# Side-chain replacements in a minibinder against a Cryptosporangium anti-sigma factor antagonist

The target was an anti-sigma factor antagonist from Cryptosporangium.

Target sequence: MRERQGRAVGARSATRSKPESFGRLRVTVDDREHYALVTVAGEVDVTTGSQLREPLHELVEQRKHRHVVDLREVTFLDSTGLGILVSDHKRLRDRDGSLHVVTVPGIVSRVFRLTGVDRVVPLVDTIEQAEEALGLSPNRP

Starting binder sequence: SEEEEEIAEALEIALDLIDVFEKILDKSKSEEAKKLKEKFKEQRKRLNEKYKNGELTVKEIAKEFDKALALYLEWRPNQ

Predicted structure:
Amino acid sequence: MRERQGRAVGARSATRSKPESFGRLRVTVDDREHYALVTVAGEVDVTTGSQLREPLHELVEQRKHRHVVDLREVTFLDSTGLGILVSDHKRLRDRDGSLHVVTVPGIVSRVFRLTGVDRVVPLVDTIEQAEEALGLSPNRP
Amino acid sequence: SEEEEEIAEALEIALDLIDVFEKILDKSKSEEAKKLKEKFKEQRKRLNEKYKNGELTVKEIAKEFDKALALYLEWRPNQ
């Protein structure tokens, strides 16, 4: 059985219902065997950032120290969003873990590149590339 | 309180990214990079003092963080 959750589930996700952030960000966590896949859609800013930060923090508390964060459906990412990912990277590195960020060409990847944050937080084009970077088996597609 | 925890987390996030900018600036020997590093050190000191005094809000942290990002990006494209 594929244990992925596919998309945000309002009743189970770590959603925090703030009026000004309602519906602007969706975060889905798929706990896979060797890493956690965190899929993000919408806008990441100071008002929505807790919806991303809290699941990442909970994964670390659950000793899930390999994160793949898929930002391909993110339409806005400001300094708060960058900082959340840098903090996750630092927390994971301290625990012998890793963060990989999945992007497409566009405004999000440009912000990473212009800031140089991509030198700290690895960007990949696909989830499969993140799995390869984690050393997961190529004999298993 | 919940609000105090939110402020502390926002500050940690902002300072972590500023730390990355400082490390990148350390690779440059230009006077512009040195001046920018000093601005970030002063900003860190000011934010920490305001935090200790109970004077910070999440929105204020975000504004200071956006200022740091804007200054960094003004310098960064000249690399």
């Amino acid at each position: 059985m594929r244990e992925r959750q596919g998309r945000a589930v309002g009743a189970r996700s770590a959603t925090r219902s703030k009026p000004e952030s309602f519906g602007r960000l969706r975060v889905t966590v798929d706990d896979r065997e060797h890493y956690a896949l965190v899929t993000v859609a919408g806008e990441v800013d100071v008002t929505t950032g807790s919806q991303l930060r809290e699941p990442l923090h909970e994964l670390v508390e659950q000793r899930k120290h390999r994160h793949v964060v898929d930002l391909r459906e993110v339409t806005f990412l400001d300094s708060t969003g960058l900082g959340i990912l840098v903090s996750d990277h630092k927390r994971l590195r301290d625990r012998d873990g890793s963060l990989h960020v999945v992007t497409v060409p566009g405004i999000v990847s440009r912000v990473f590149r212009l800031t140089g944050v991509d030198r700290v937080v690895p960007l990949v084009d696909t989830i499969e590339q993140a799995e390869e970077a984690l050393g997961l088996s190529p004999n298993r597609p | 309180s919940e609000e105090e925890e939110e402020i502390a987390e926002a500050l940690e996030i902002a300072l972590d990214l500023i730390d990355v900018f400082e490390k990148i600036l350390d690779k440059s020997k230009s006077e512009e990079a040195k001046k920018l590093k000093e601005k970030f050190k002063e900003q860190r000191k000011r934010l920490n003092e305001k935090y200790k005094n109970g004077e910070l809000t999440v929105k204020e942290i975000a504004k200071e963080f956006d200022k740091a990002l804007a200054l960094y990006l003004e310098w960064r494209p000249n690399q």

All structures and effects on binding described here were predicted by computation rather than measured.

## E9→Q, I13→L and L17→W

Together, E9→Q, I13→L and L17→W were predicted to be highly unfavorable for binding relative to the starting design. In the binder's first helix, E9 had formed a salt bridge with target R53, I13 had rested against target R53, G83 and I84, and L17 against target L82, G83 and V86. The mutant could not be placed reliably. Tryptophan may have been too bulky so close to a target helix, although its effect was not isolated.

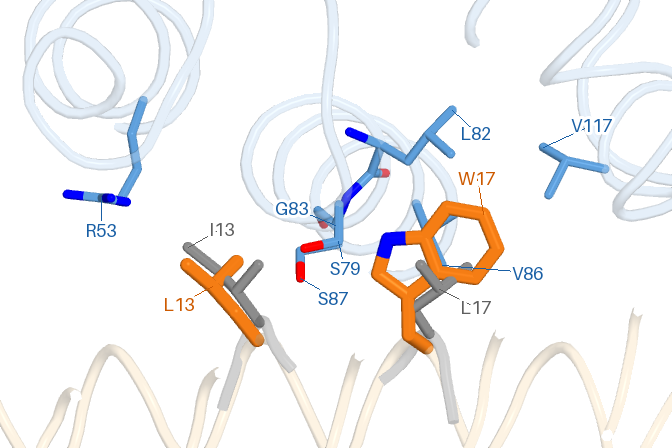
L17→W and I13→L near target R53, L82, G83 and V86, with old side chains gray, new ones orange and target residues blue. In every panel, a dashed line is a polar contact in that particular model; the description keeps to bonds found in a majority of the models.

## E9→D, N48→E and L69→M

The predicted effect of E9→D, N48→E and L69→M was much stronger binding, and all three were carried forward. D9 kept the salt bridge to target R53, while position 48, in the second helix, made no lasting contact before or after. In the third helix, M69 retained leucine's contact with target S79 and also reached target T115. Methionine's longer, flexible side chain may have helped, but the gain could only be assigned to the combination.

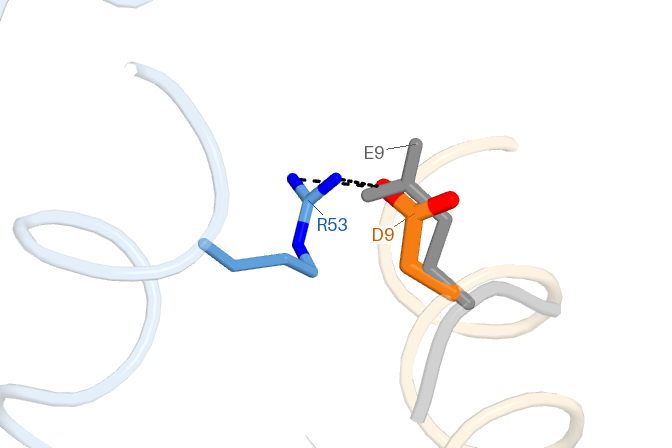
E9→D beside target R53.

## I13→V and L17→F

With I13→V and L17→F, modelled binding deteriorated sharply relative to the best design so far. No dependable complex emerged. Both original residues had covered target G83, where the absence of a side chain lets helices approach closely, so shrinking one while enlarging the other may have spoiled a snug fit.

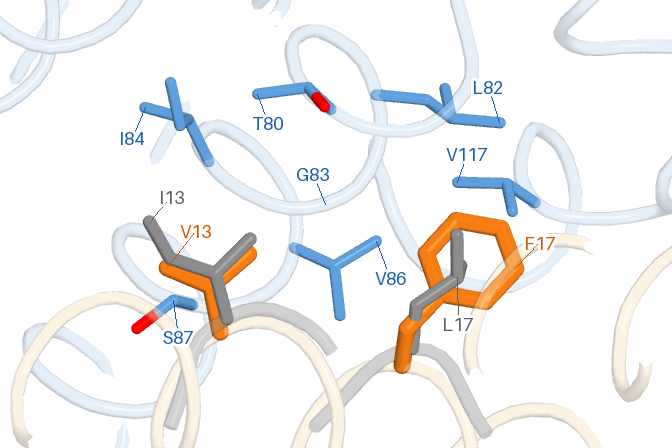
L17→F and I13→V near target L82, G83, I84 and V86.

## I13→Q

I13→Q left predicted affinity about as it was and was not retained. Glutamine preserved isoleucine's contacts, added one with target S87 and hydrogen-bonded to target R53. The binder shifted: V20 met target V120, and D9 exchanged its salt bridge with target R53 for a hydrogen bond and packing with target H57. Gains and losses may have cancelled, but position 13 evidently tolerated a polar group.

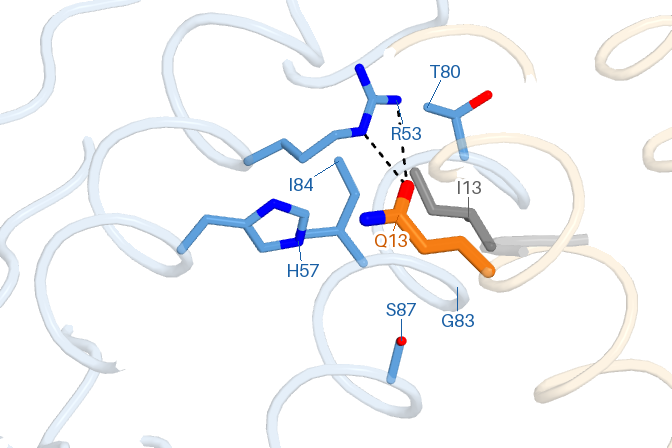
I13→Q among target R53, H57, G83, I84 and S87.

## D9→Q, M69→Y and R76→E

Against the best design so far, the mutant carrying D9→Q, M69→Y and R76→E lost heavily on computed affinity. Q9 offered target R53 a hydrogen bond in place of a salt bridge, and Y69 kept methionine's partners. In the binder's terminal loop, E76 gave up contact with target T115 but turned a like-charge approach to target R119 into a salt bridge. That apparently attractive pairing was not enough to rescue the combination.

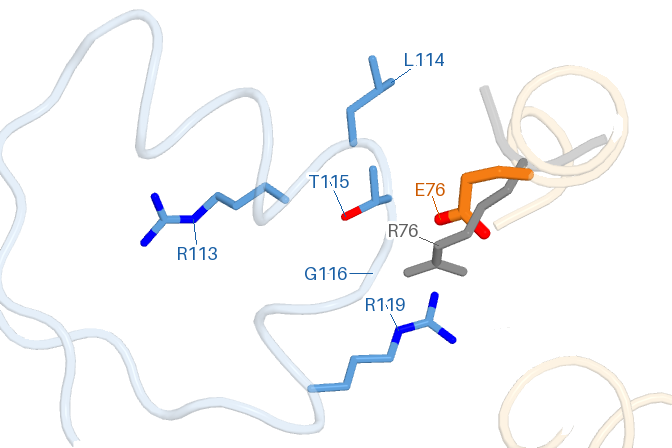
R76→E near target T115 and R119.

## L17→I and R76→K

Introducing L17→I and R76→K produced a much weaker predicted binder. Its position on the target was uncertain. Although both replacements were conservative, isoleucine branches nearer the backbone and may have fitted poorly against target L82, G83 and V86, while lysine may not have reproduced arginine's contact with target T115.

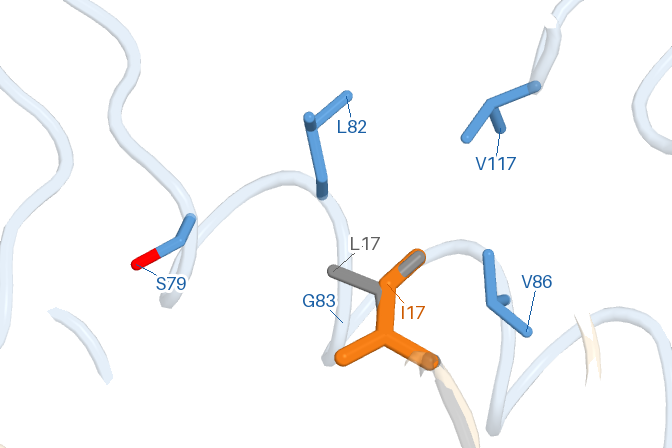
L17→I facing target L82, G83 and V86.

## A62→R and Q79→L

A62→R with Q79→L was strongly unfavorable for modelled binding. R62, in the third helix, leaned on target V46, which alanine had only grazed. The binder's terminal residue, previously without a stable partner, now brushed target R113 and L114. Meanwhile, binder L17 lost target L82, suggesting that peripheral contacts had come at the expense of central packing.

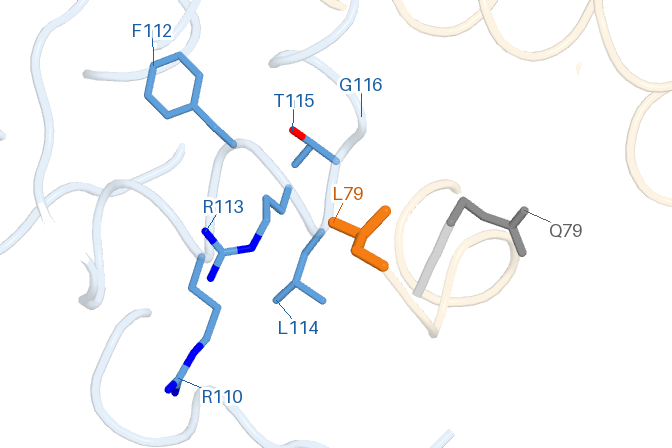
Q79→L near target R113 and L114, with the old binder superimposed on the new pose.

## E5→L and L73→Y

The expected consequence of E5→L and L73→Y was far weaker binding. Position 5, in the first helix, lost only a marginal contact with target R4. In the third helix, L73 had spanned target L114 and T115, whereas tyrosine kept only the latter. Binder D66 also lost its hydrogen bond to target S79, and M69 its contact with target T115, as though the larger ring had unsettled this helix.

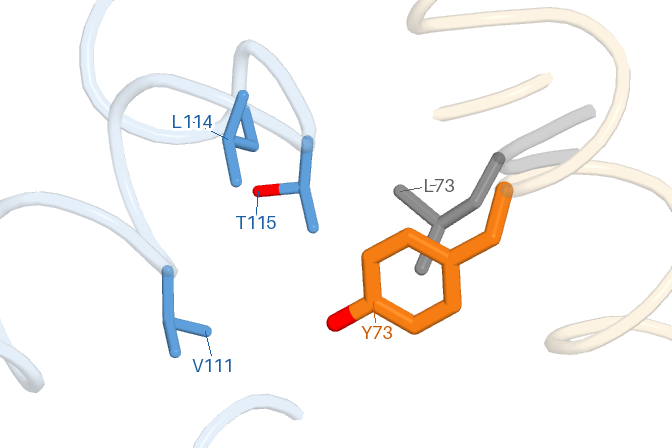
L73→Y beside target V111, L114 and T115.

## D9→Y and V58→Y

With D9→Y and V58→Y, predicted binding declined from that of the best design so far. Y9 lay against target R53 and H57 but could not form the salt bridge, a plausible source of the loss. Position 58, in the third helix, still only skimmed target V46 despite its added bulk.

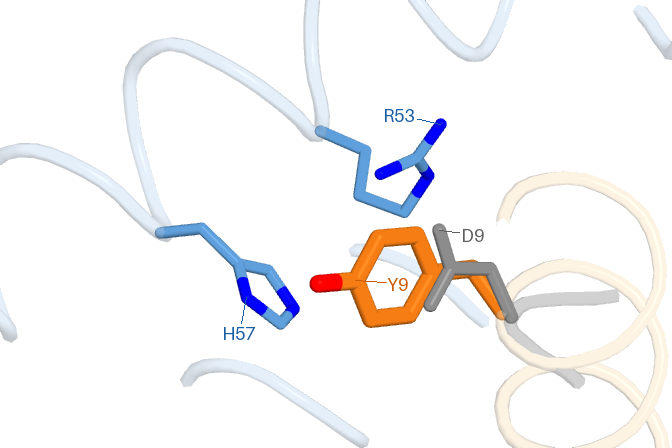
D9→Y beside target R53 and H57.

## V20→A, L73→I and E74→K

V20→A, L73→I and E74→K greatly weakened computed affinity. No binding arrangement could be assigned with confidence. V20 had made only light contact with target V86, V117 and V120, and E74 had had no steady partner. Altering L73's fit against target L114 and T115 was therefore a reasonable, though unproven, explanation.

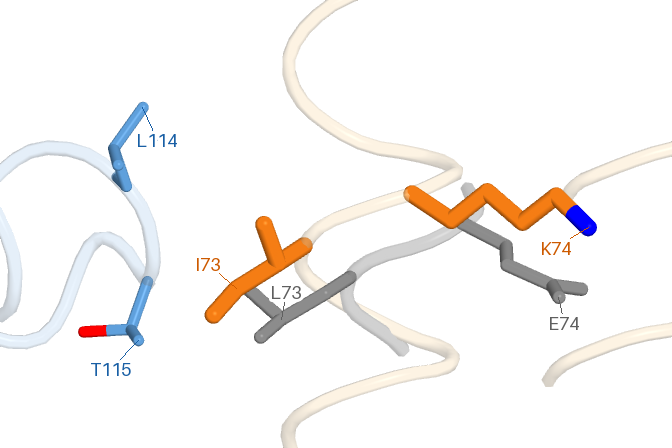
L73→I and E74→K near target L114 and T115.

## D9→H, E12→D and I24→L

The mutant combining D9→H, E12→D and I24→L trailed the best design so far in predicted affinity. H9 contacted target R53 and H57 without a salt bridge, and the shorter D12 no longer paired with target R91. L24 kept isoleucine's contact with target G116, and binder F65 gained one with target G83. The lost charge pairs along the first helix probably outweighed the added packing.

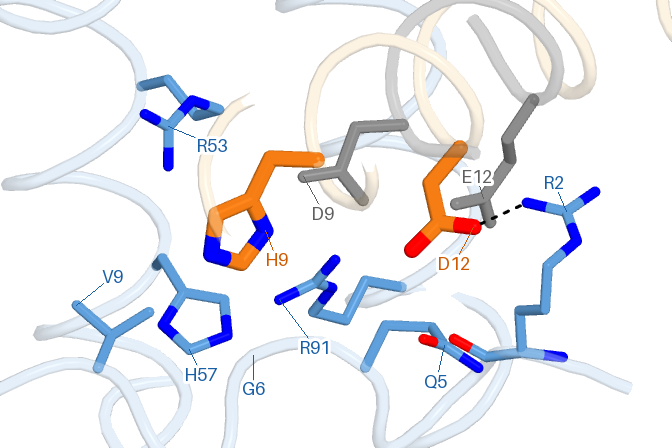
D9→H and E12→D with target R53, H57 and R91.

## R76→S

R76→S alone yielded a much weaker binder in the prediction. Serine removed the positive charge near target R119 and hydrogen-bonded to the backbone of target L114, but lost arginine's packing against target T115. That packing may have mattered in this design, although the contacts did not fully explain so large a loss.

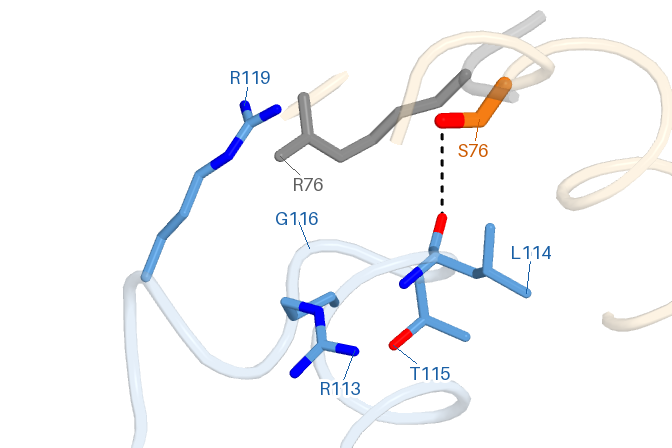
R76→S near target L114, T115 and R119.

## E5→I and V58→Y

E5→I with V58→Y was computed to be unfavorable for binding. I5 lost glutamate's faint contact with target R4, while Y58 settled against target V46 more fully than valine had. These small changes offered no clear reason for the decline.

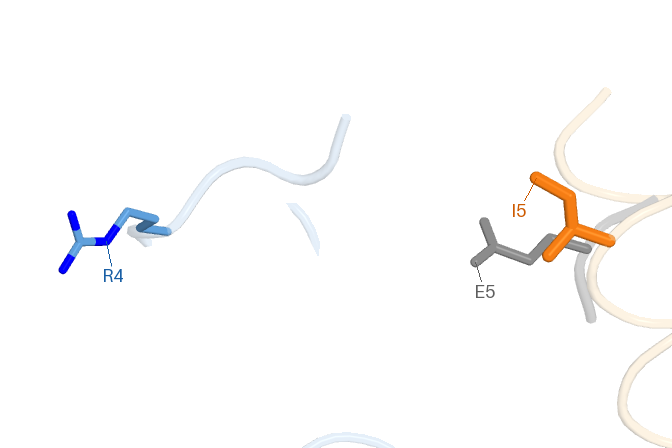
E5→I near target R4.

## D9→T and L17→Y

The modelled effect of D9→T and L17→Y was much weaker binding. The mutant had no trustworthy placement. Threonine removed the charge that had paired with target R53, and tyrosine may have crowded target L82, G83 and V86. Like tryptophan, phenylalanine and isoleucine at position 17, it accompanied a large loss without being tested alone.

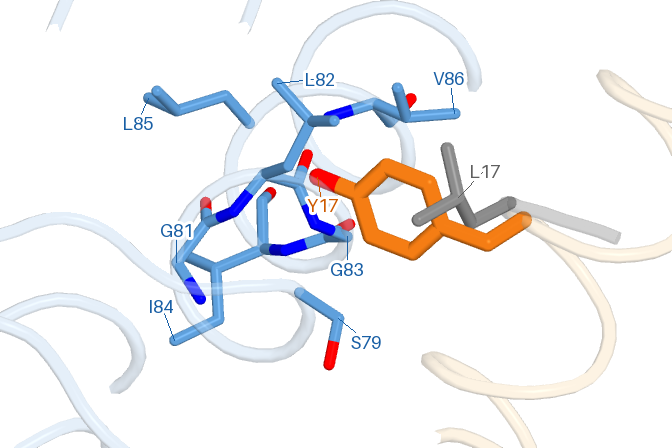
L17→Y near target L82, G83 and V86, with the mutant superimposed on the earlier design's pose.

## L73→E

With L73→E, predicted binding fell far below that of the best design so far. The complex was too uncertain to yield contacts. Leucine had covered target L114 and T115, and a carboxylate, which is costly to remove from water, probably suited that largely nonpolar patch poorly.

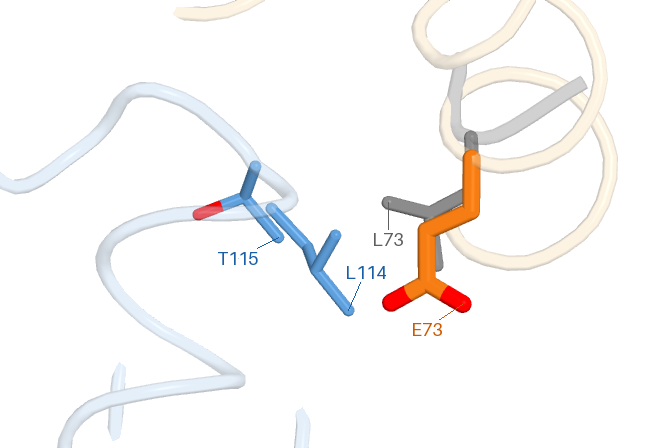
L73→E beside target L114 and T115.

## Y72→E

Y72→E severely reduced expected affinity. Glutamate at this third-helix position still touched target T115 but lost tyrosine's hydrogen bond to its backbone. Binder V20 gained target V120, while binder K27 came close to the similarly charged target R119. Loss of the ring's broad surface, the missing bond or the new repulsion could each have contributed.

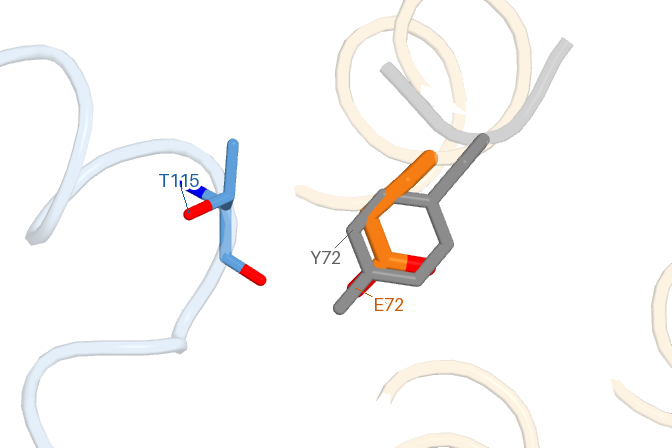
Y72→E beside target T115.

## I13→D

The I13→D mutant far surpassed the best design so far in predicted affinity and was carried forward. Aspartate stayed against target G83 and I84, hydrogen-bonded to target S87 and took over the salt bridge to target R53 from binder D9. D9 now met target H57, and V20 engaged target V86 and V120. Since glutamine had been neutral here, the benefit probably came from a short, charged side chain serving both polar partners, rather than from polarity alone.

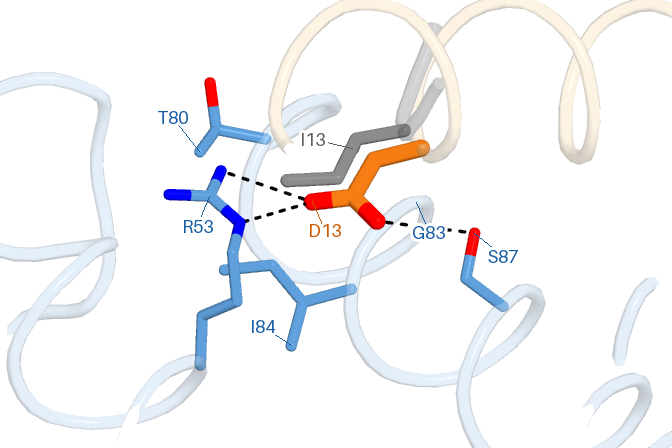
I13→D among target R53, G83, I84 and S87.

## A62→D and F65→G

Adding A62→D and F65→G gave a stronger predicted binder, and both were kept. D62 remained on target V46 and hydrogen-bonded to target T80, despite the nearby negative charge of target D78. F65 had covered target S79, T80 and G83, whereas glycine scarcely reached the first of these. Binder D66 gained a backbone hydrogen bond with target S79, although L17 lost target G83 and Y72 its hydrogen bond to target T115. Removing the ring may have let the third helix sit closer, but neither replacement was tested alone.

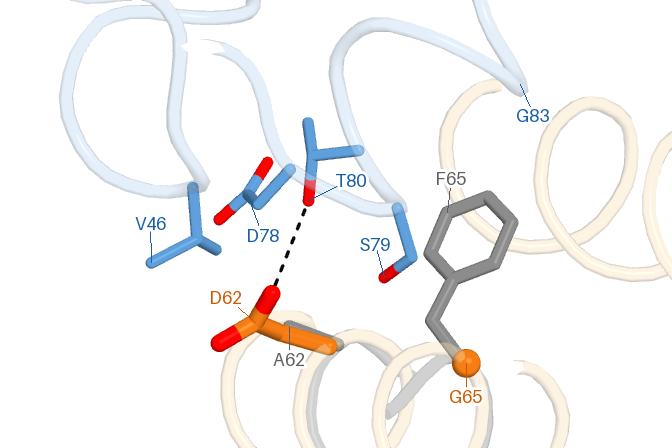
A62→D and F65→G near target V46, D78, S79 and T80.

## D62→A and R76→I

D62→A with R76→I was approximately neutral for predicted binding, and neither was adopted. A62 kept target V46 but lost the hydrogen bond to target T80. I76 only grazed target L114, where arginine had by now both packed and bonded to the backbone. Each replacement also removed a like-charge approach, to target D78 and R119 respectively, which may have offset those losses.

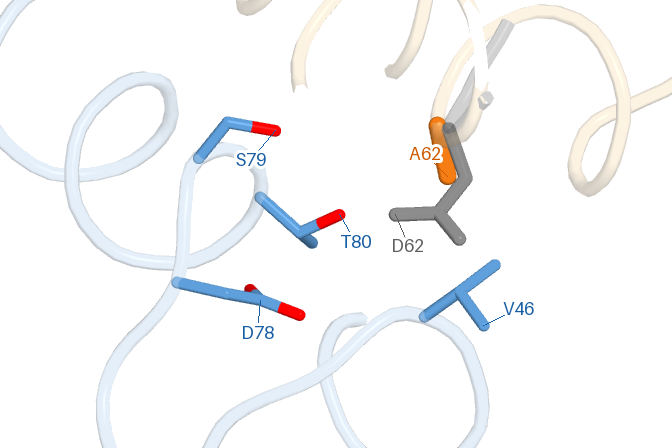
D62→A near target V46, D78 and T80.

## The best design and the target's preferences

The best design overall carried E9→D, I13→D, N48→E, A62→D, F65→G and L69→M, and was predicted to bind far better than the starting design, with a confidently modelled interface.

Final binder sequence: SEEEEEIADALEDALDLIDVFEKILDKSKSEEAKKLKEKFKEQRKRLEEKYKNGELTVKEIDKEGDKAMALYLEWRPNQ

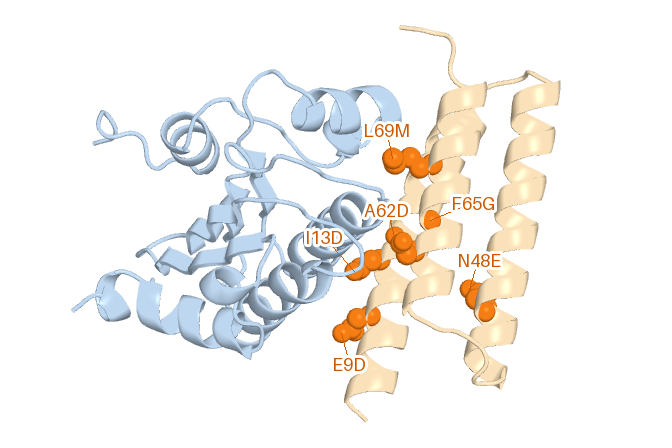
The final complex, with the target pale blue, the binder pale orange and side chains differing from the start as orange spheres.

The predictions favored an acidic first helix facing the target's basic and polar residues. Aspartate at binder position 13, pairing with target R53 and S87, was the only gain traced to a single replacement. Around it, D9 lay against target R53 and H57, while E12 and D16 paired with target R91 and K90, respectively. Further along, nonpolar L17, V20, F21 and I24 covered the surface around target L82, V86, T115 and G116.

On the third helix, the predictions favored M69, Y72 and L73 against target T115, with L73 also covering target L114. Near target S79 and T80, they favored hydrogen bonding from D66 and the combination of D62 with G65, although D62 and R76 could be exchanged together for alanine and isoleucine at little cost.

The clearest replacements to avoid were glutamate at binder positions 72 or 73 and serine at 76. Evidence from combined replacements also argued against aromatic or β-branched residues at 17 and 73, and against leaving target R53 without an acidic partner.